# Designing a minibinder against FeoA

The target is FeoA from Clostridia.

Target sequence: MLKLNNVPTGNYVIIDNLLSTGMLRERMLALGLTKGTTIEVVRKGPSGDPTVYNIRGAMIALRSEESSLILVDLKKILYKNNLSSEIRTNII

Starting binder sequence: SPGGIYVFSPSEAEAVRDFLRAKDPEALRAGARAALERLARITDPRDRENFRMLIDFARSQLEALR

All structures and effects on binding described here come from computational prediction, not from laboratory measurement.

## 1. Mutant F19D

F19, in the binder's first helix, only grazes target R43. Does changing it to aspartate sacrifice binding strength?

Prediction: Yes, a great deal of strength is sacrificed. The mutant cannot be placed on the target with confidence. So faint a contact hardly explains the loss; the ring may instead support the binder's own fold. The starting design remains the running best.

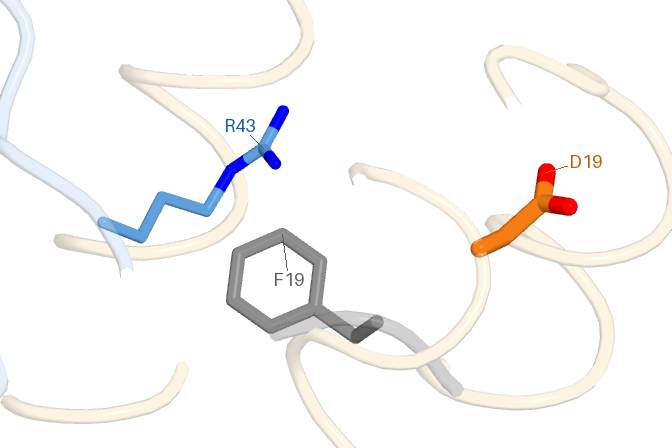
F19D near target R43, with the mutant laid onto the earlier pose, the old side chain gray, the new one orange and the target blue. Dashes in these pictures mark polar contacts in a single prediction; some don't hold up in repeat predictions, and the text doesn't count them.

## 2. Mutant R21Y

R21, also in the binder's first helix, forms a salt bridge with target E40. Is binding preserved, improved or reduced following R21Y?

Prediction: Improved. Tyrosine hydrogen-bonds to E40 and rests against target E40, V42 and M59, while binder F19 and L20 gain backbone hydrogen bonds to target R43. Its ring and hydroxyl probably suit a patch that is partly nonpolar and partly polar. This mutant becomes the running best.

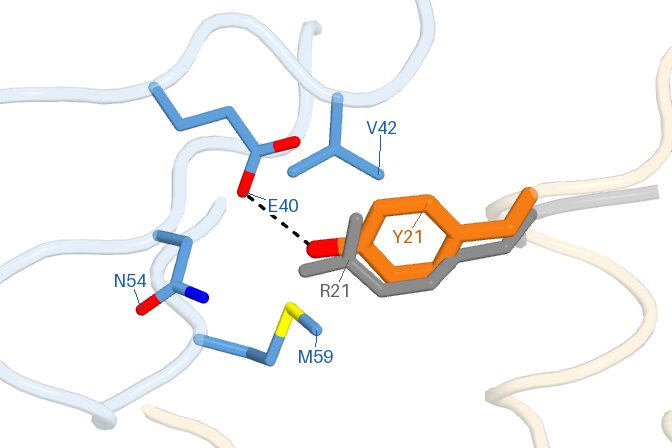
R21Y with target E40, V42, N54 and M59.

## 3. Mutant A64S

A64, in the binder's third helix, lies against target P46. Does A64S hurt binding?

Prediction: No, binding is essentially unchanged. Serine only brushes P46, which suggests that close packing here contributes little. The running best keeps A64.

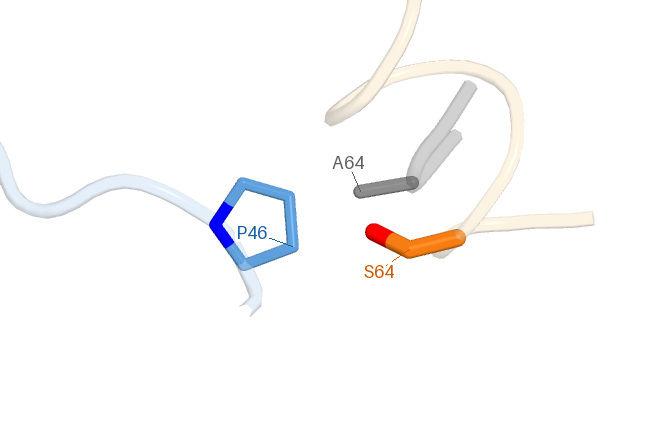
A64S beside target P46.

## 4. Mutant Y21K

Binder Y21 hydrogen-bonds to target E40 and covers V42 and M59. Would you expect Y21K to help the binder engage the target?

Prediction: No, it should hinder engagement severely. No reliable bound arrangement emerges. Lysine could in principle pair with E40, but probably cannot replace the ring's packing. The running best keeps Y21.

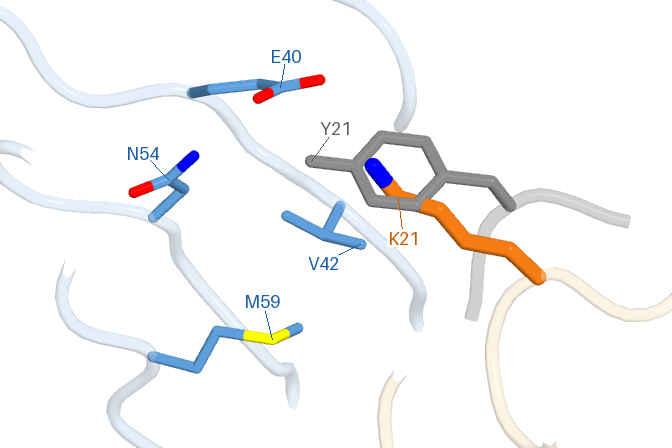
Y21K with target E40, V42, N54 and M59.

## 5. Mutant I5Q

I5, on the binder's strand, nestles among target R27, L31, L62 and E66. Is binding lost with I5Q?

Prediction: Yes, binding declines sharply. The model finds no convincing way to seat the mutant. A polar amide is probably a poor substitute for a branched hydrocarbon beside two target leucines. I5 stays.

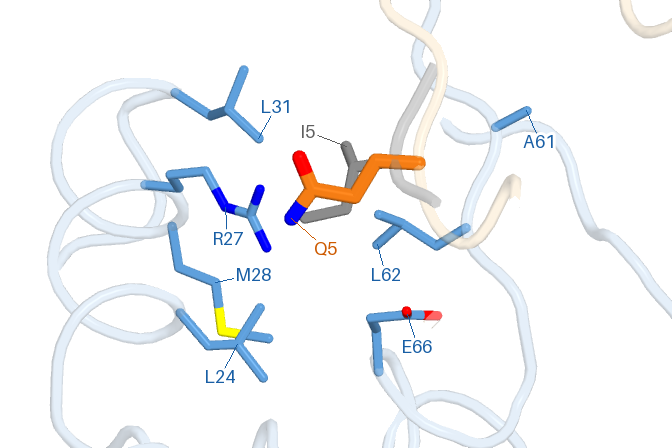
I5Q among target residues including R27, L31, L62 and E66.

## 6. Mutant V7M, A22W

V7, on the binder's strand, contacts target L31 and I60, and binder loop residue A22 makes a backbone hydrogen bond to target R43. Do V7M and A22W sacrifice binding strength?

Prediction: Yes, and the sacrifice is large. The mutant's position on the target becomes uncertain. Either larger side chain might crowd its surroundings, but their effects cannot be separated. Neither change is kept.

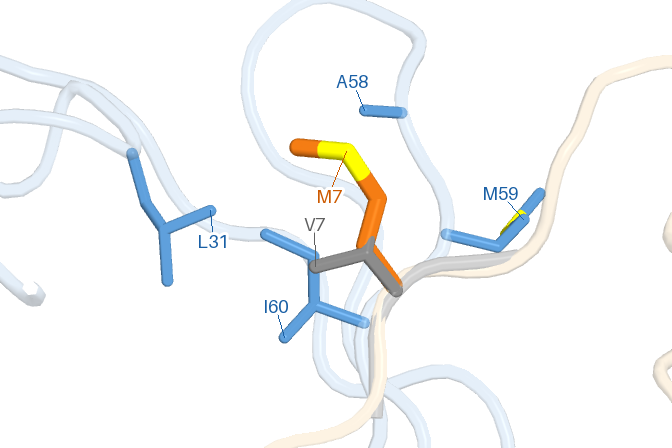
V7M with target L31, A58, M59 and I60.

## 7. Mutant R17L

R17, in the binder's first helix, makes only glancing contact with target M59. Is binding preserved, improved or reduced following R17L?

Prediction: Greatly reduced. No dependable complex is modelled, and the slight original contact does not explain why. Arginine may matter for the binder's own structure or charge balance. The running best retains it.

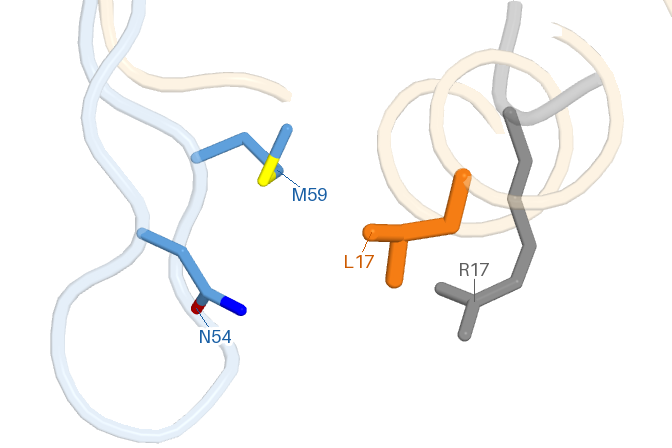
R17L near target N54 and M59.

## 8. Mutant E49D

E49, in the binder's third helix, has no consistent contact with the target. Does shortening it to aspartate hurt binding?

Prediction: No, it helps. D49 keeps the negative charge and likewise has no regular partner on the target, so the benefit is presumably indirect. E49D joins R21Y in the running best.

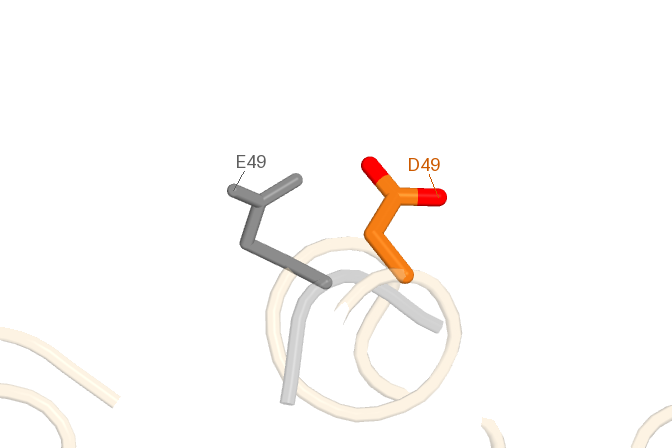
E49D, with the earlier binder laid onto the new pose and no target residue close enough to draw.

## 9. Mutant F19Y, N50D

Binder F19 now lies against target R43 and makes a backbone hydrogen bond to it. N50, in the binder's third helix, hydrogen-bonds to target R63. Would you expect F19Y and N50D to help engagement?

Prediction: No, they should hinder it. Y19 scarcely reaches R43, and D50 holds no lasting target contact, although its charge is opposite to that of R63. Either loss could be responsible. Both changes are dropped.

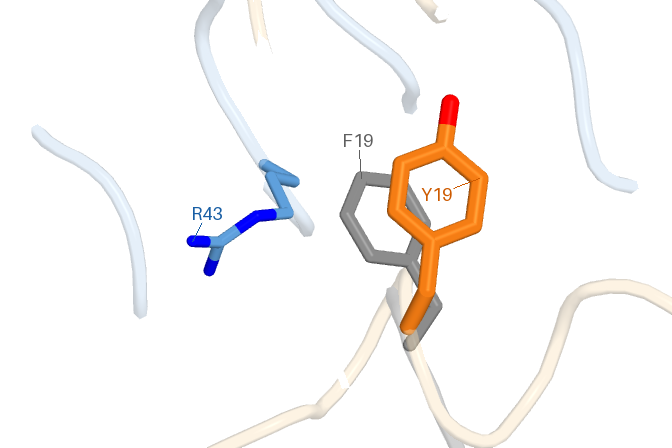
F19Y beside target R43.

## 10. Mutant F19W, Y21L, L54Q

Binder F19 contacts target R43, while binder Y21 hydrogen-bonds to target E40 and N54 and covers V42 and M59. L54, in the binder's third helix, skims target R43, K44, G45, P50 and V52. Is binding lost with F19W, Y21L and L54Q?

Prediction: Yes, binding falls steeply. The mutant has no trustworthy placement. Leucine cannot make tyrosine's side-chain hydrogen bonds, which is one plausible cause, but the other two changes may also contribute. None is carried forward.

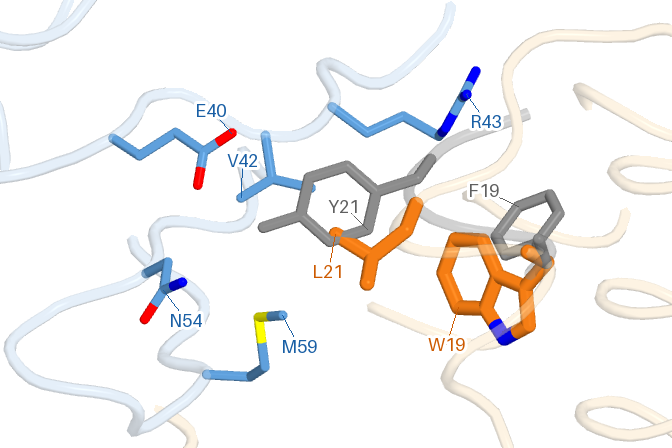
Y21L and F19W with target E40, V42, R43, N54 and M59.

## 11. Mutant F57W

F57, in the binder's third helix, sits against the target loop at G45 and P46. Does F57W sacrifice binding strength?

Prediction: Yes, strength is sacrificed. Tryptophan keeps both contacts and also reaches target R43, so lost contact is not the explanation. The larger ring may simply fit less comfortably. F57 stays.

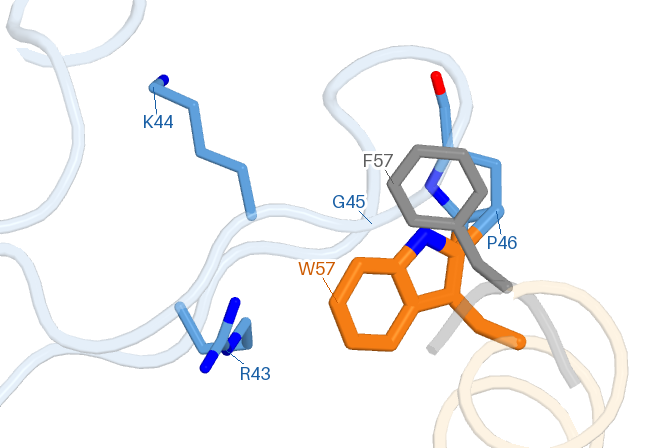
F57W with target R43, K44, G45 and P46.

## 12. Mutant I55R

I55, in the binder's third helix, makes no sustained target contact. Is binding preserved, improved or reduced following I55R?

Prediction: Reduced. Arginine makes no such contact either, so the interface offers no direct explanation. A charge in place of a nonpolar side chain may disturb packing within the binder. The running best keeps I55.

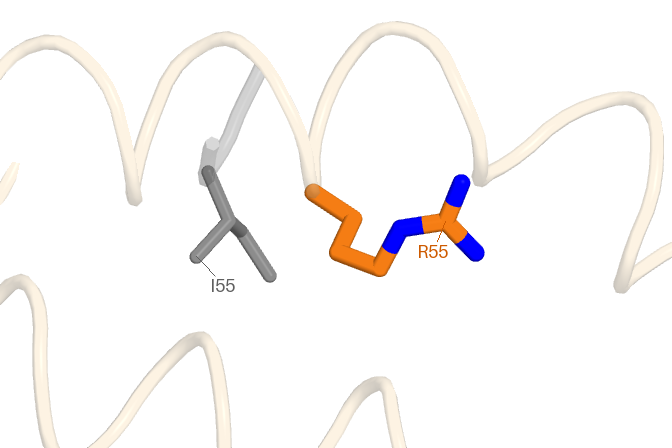
I55R, with the earlier binder laid onto the new pose and no target residue near enough to show.

## 13. Mutant F51H, A58V, S60A

In the binder's third helix, F51 and S60 currently have no regular target partner, and A58 just brushes target R43. Do F51H, A58V and S60A hurt binding?

Prediction: No, they help greatly. A60 settles against target P46, and binder Y6 and F8 gain packing with target A61. Neither H51 nor V58 contacts the target consistently. The binder may be seated better overall, though no single change can take the credit. All three enter the running best.

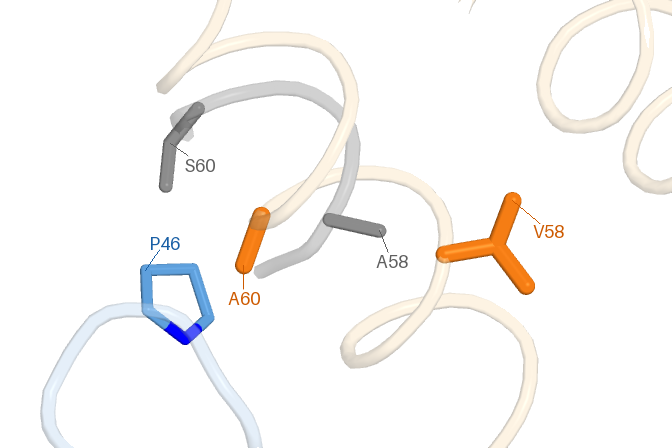
S60A and A58V with target P46, the earlier binder laid onto the new pose.

## 14. Mutant D24S, N50T

Binder loop residue D24 has no persistent target contact, and in the running best neither does N50. Would you expect D24S and N50T to help engagement?

Prediction: Yes, they should help. Neither new residue engages the target steadily. Elsewhere, binder F8 gains contact with target I60 and binder M53 with target P50 and A61, while binder Q61 loses a hydrogen bond to the backbone of target K44. The benefit seems indirect and could come from either change. Both join the running best.

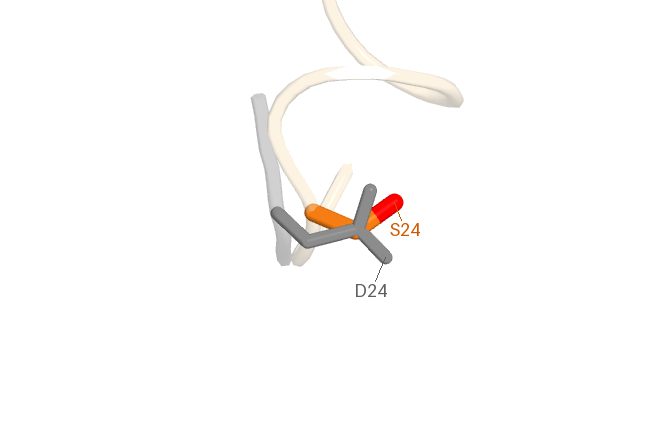
D24S, with no target residue close enough to draw.

## 15. Mutant A13F

A13, in the binder's first helix, touches target M59. Is binding lost with A13F?

Prediction: Yes, binding declines. Phenylalanine still touches M59, and binder Q61 regains its bond to target K44. However, binder L20 loses packing with target R43 and M59, and binder P2 loses its backbone hydrogen bond to target R27. The bulky ring probably nudges the binder out of position. A13 stays.

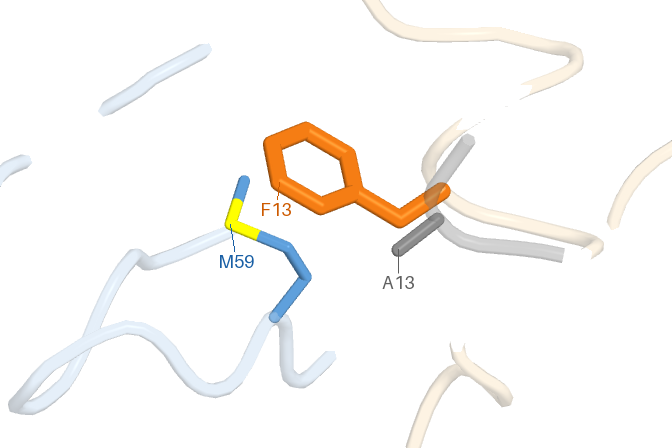
A13F beside target M59.

## 16. Mutant I5R, L28F

Binder I5 fits against target R27, L31 and L62, while L28, in the binder's second helix, lightly touches target R43. Do I5R and L28F sacrifice binding strength?

Prediction: Yes, much strength is sacrificed. R5 keeps those neighbours and forms a salt bridge with target E66, but lies close to the like charge of R27. F28 leans on R43, and binder Q61 bonds to target K44 again. Meanwhile, binder P2 loses its bond to R27, and binder V7 its packing with L31. Repulsion and disturbed strand packing may outweigh the gains, though L28F could share the blame. Neither change is kept.

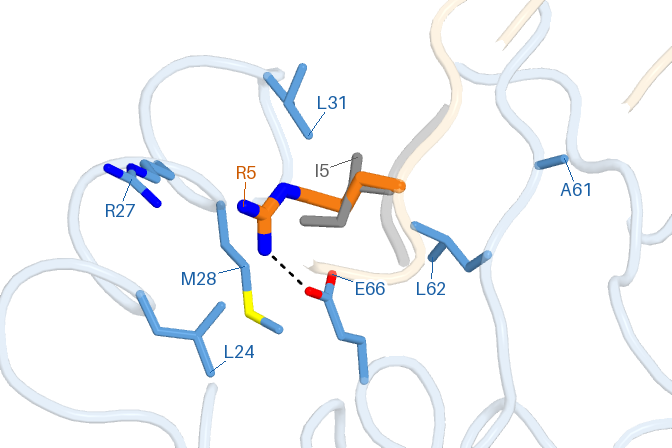
I5R among target residues including R27, L31, L62 and E66.

## 17. Mutant P10K, A60S, Q61N

P10, in the binder's first helix, has no stable target contact, while binder A60 and Q61 both rest on target P46. Is binding preserved, improved or reduced following P10K, A60S and Q61N?

Prediction: Preserved. S60 and N61 still meet P46, although binder F8 loses contact with target I60. These positions appear tolerant, unless opposing effects cancel. The running best is unchanged.

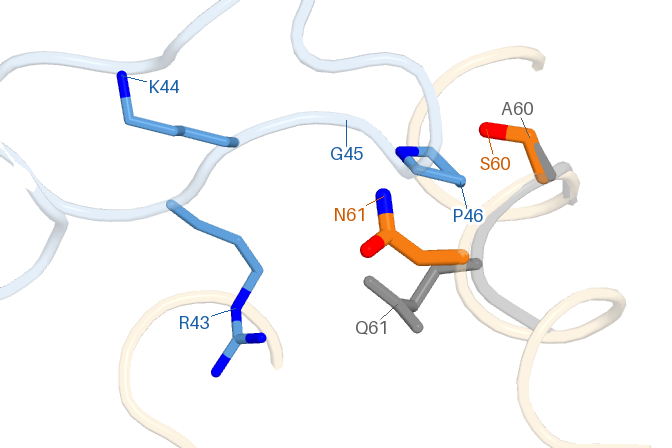
Q61N and A60S with target R43, K44, G45 and P46.

## 18. Mutant F57T

Binder F57 now spreads across target R43, K44, G45, P50 and V52. Does F57T hurt binding?

Prediction: Yes, it hurts binding badly. Threonine keeps no steady hold on the target. Binder Y6 and F8 also lose packing with target A61, as does binder L20 with target M59. Since tryptophan also fares worse, phenylalanine seems to offer a suitable size and shape. F57 stays.

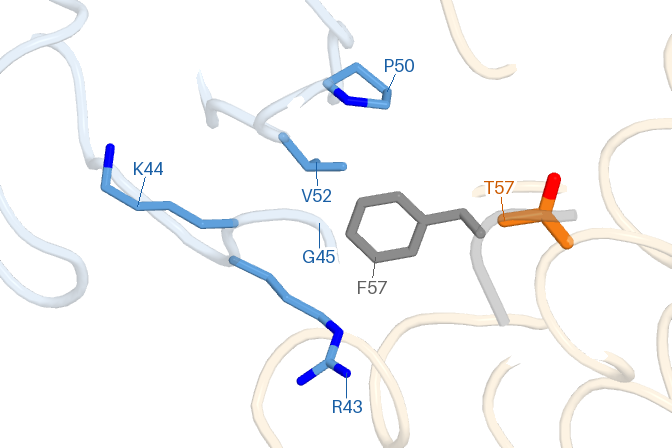
F57T with target R43, K44, G45, P50 and V52.

## The final design

The overall best is mutant 14, which carries R21Y, D24S, E49D, N50T, F51H, A58V and S60A. It is predicted to bind far better than the starting design, and its interface is modelled with confidence.

Final binder sequence: SPGGIYVFSPSEAEAVRDFLYAKSPEALRAGARAALERLARITDPRDRDTHRMLIDFVRAQLEALR

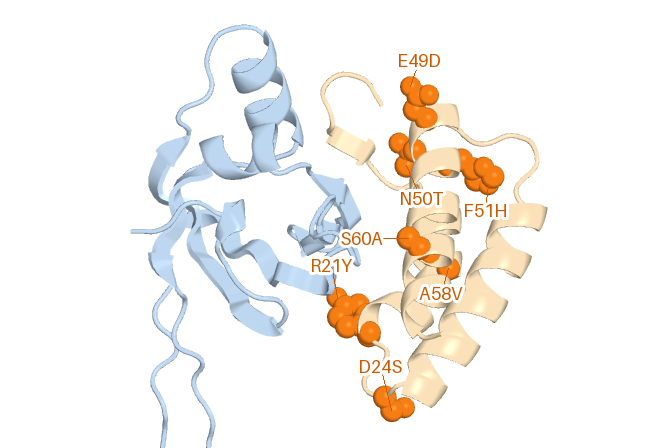
The final complex, with the target pale blue, the binder pale orange and side chains that differ from the start as orange spheres.

## What this target wants from a binder

The predictions favor a binder strand and flanking loops whose backbone hydrogen-bonds to the target's, pairing binder G4, Y6 and F8 with target R63, A61 and M59, respectively. Nonpolar side chains accompany this pairing: binder I5 against target R27, L31 and L62, binder V7 against target L31 and I60, and binder F8 over target V52 and M59 through A61.

In the binder's first helix, they favor a small residue at 13, phenylalanine at 19 and tyrosine at 21, which bonds to target E40 and N54 while covering V42 and M59. Binder F19, L20 and A22 hold target R43 through backbone hydrogen bonds. In the third helix, they favor phenylalanine at 57 against the target's R43 to G45 stretch, P50 and V52. Binder positions 60, 61 and 64, around target P46, appear to accept modest changes.

The predictions argue against polar or charged residues at binder position 5, bulk at 13, leucine at 17, aspartate at 19, lysine at 21, arginine at 55, and tryptophan or threonine at 57. An added contact does not ensure better predicted binding, and a position with no regular target contact, such as 49, can still matter.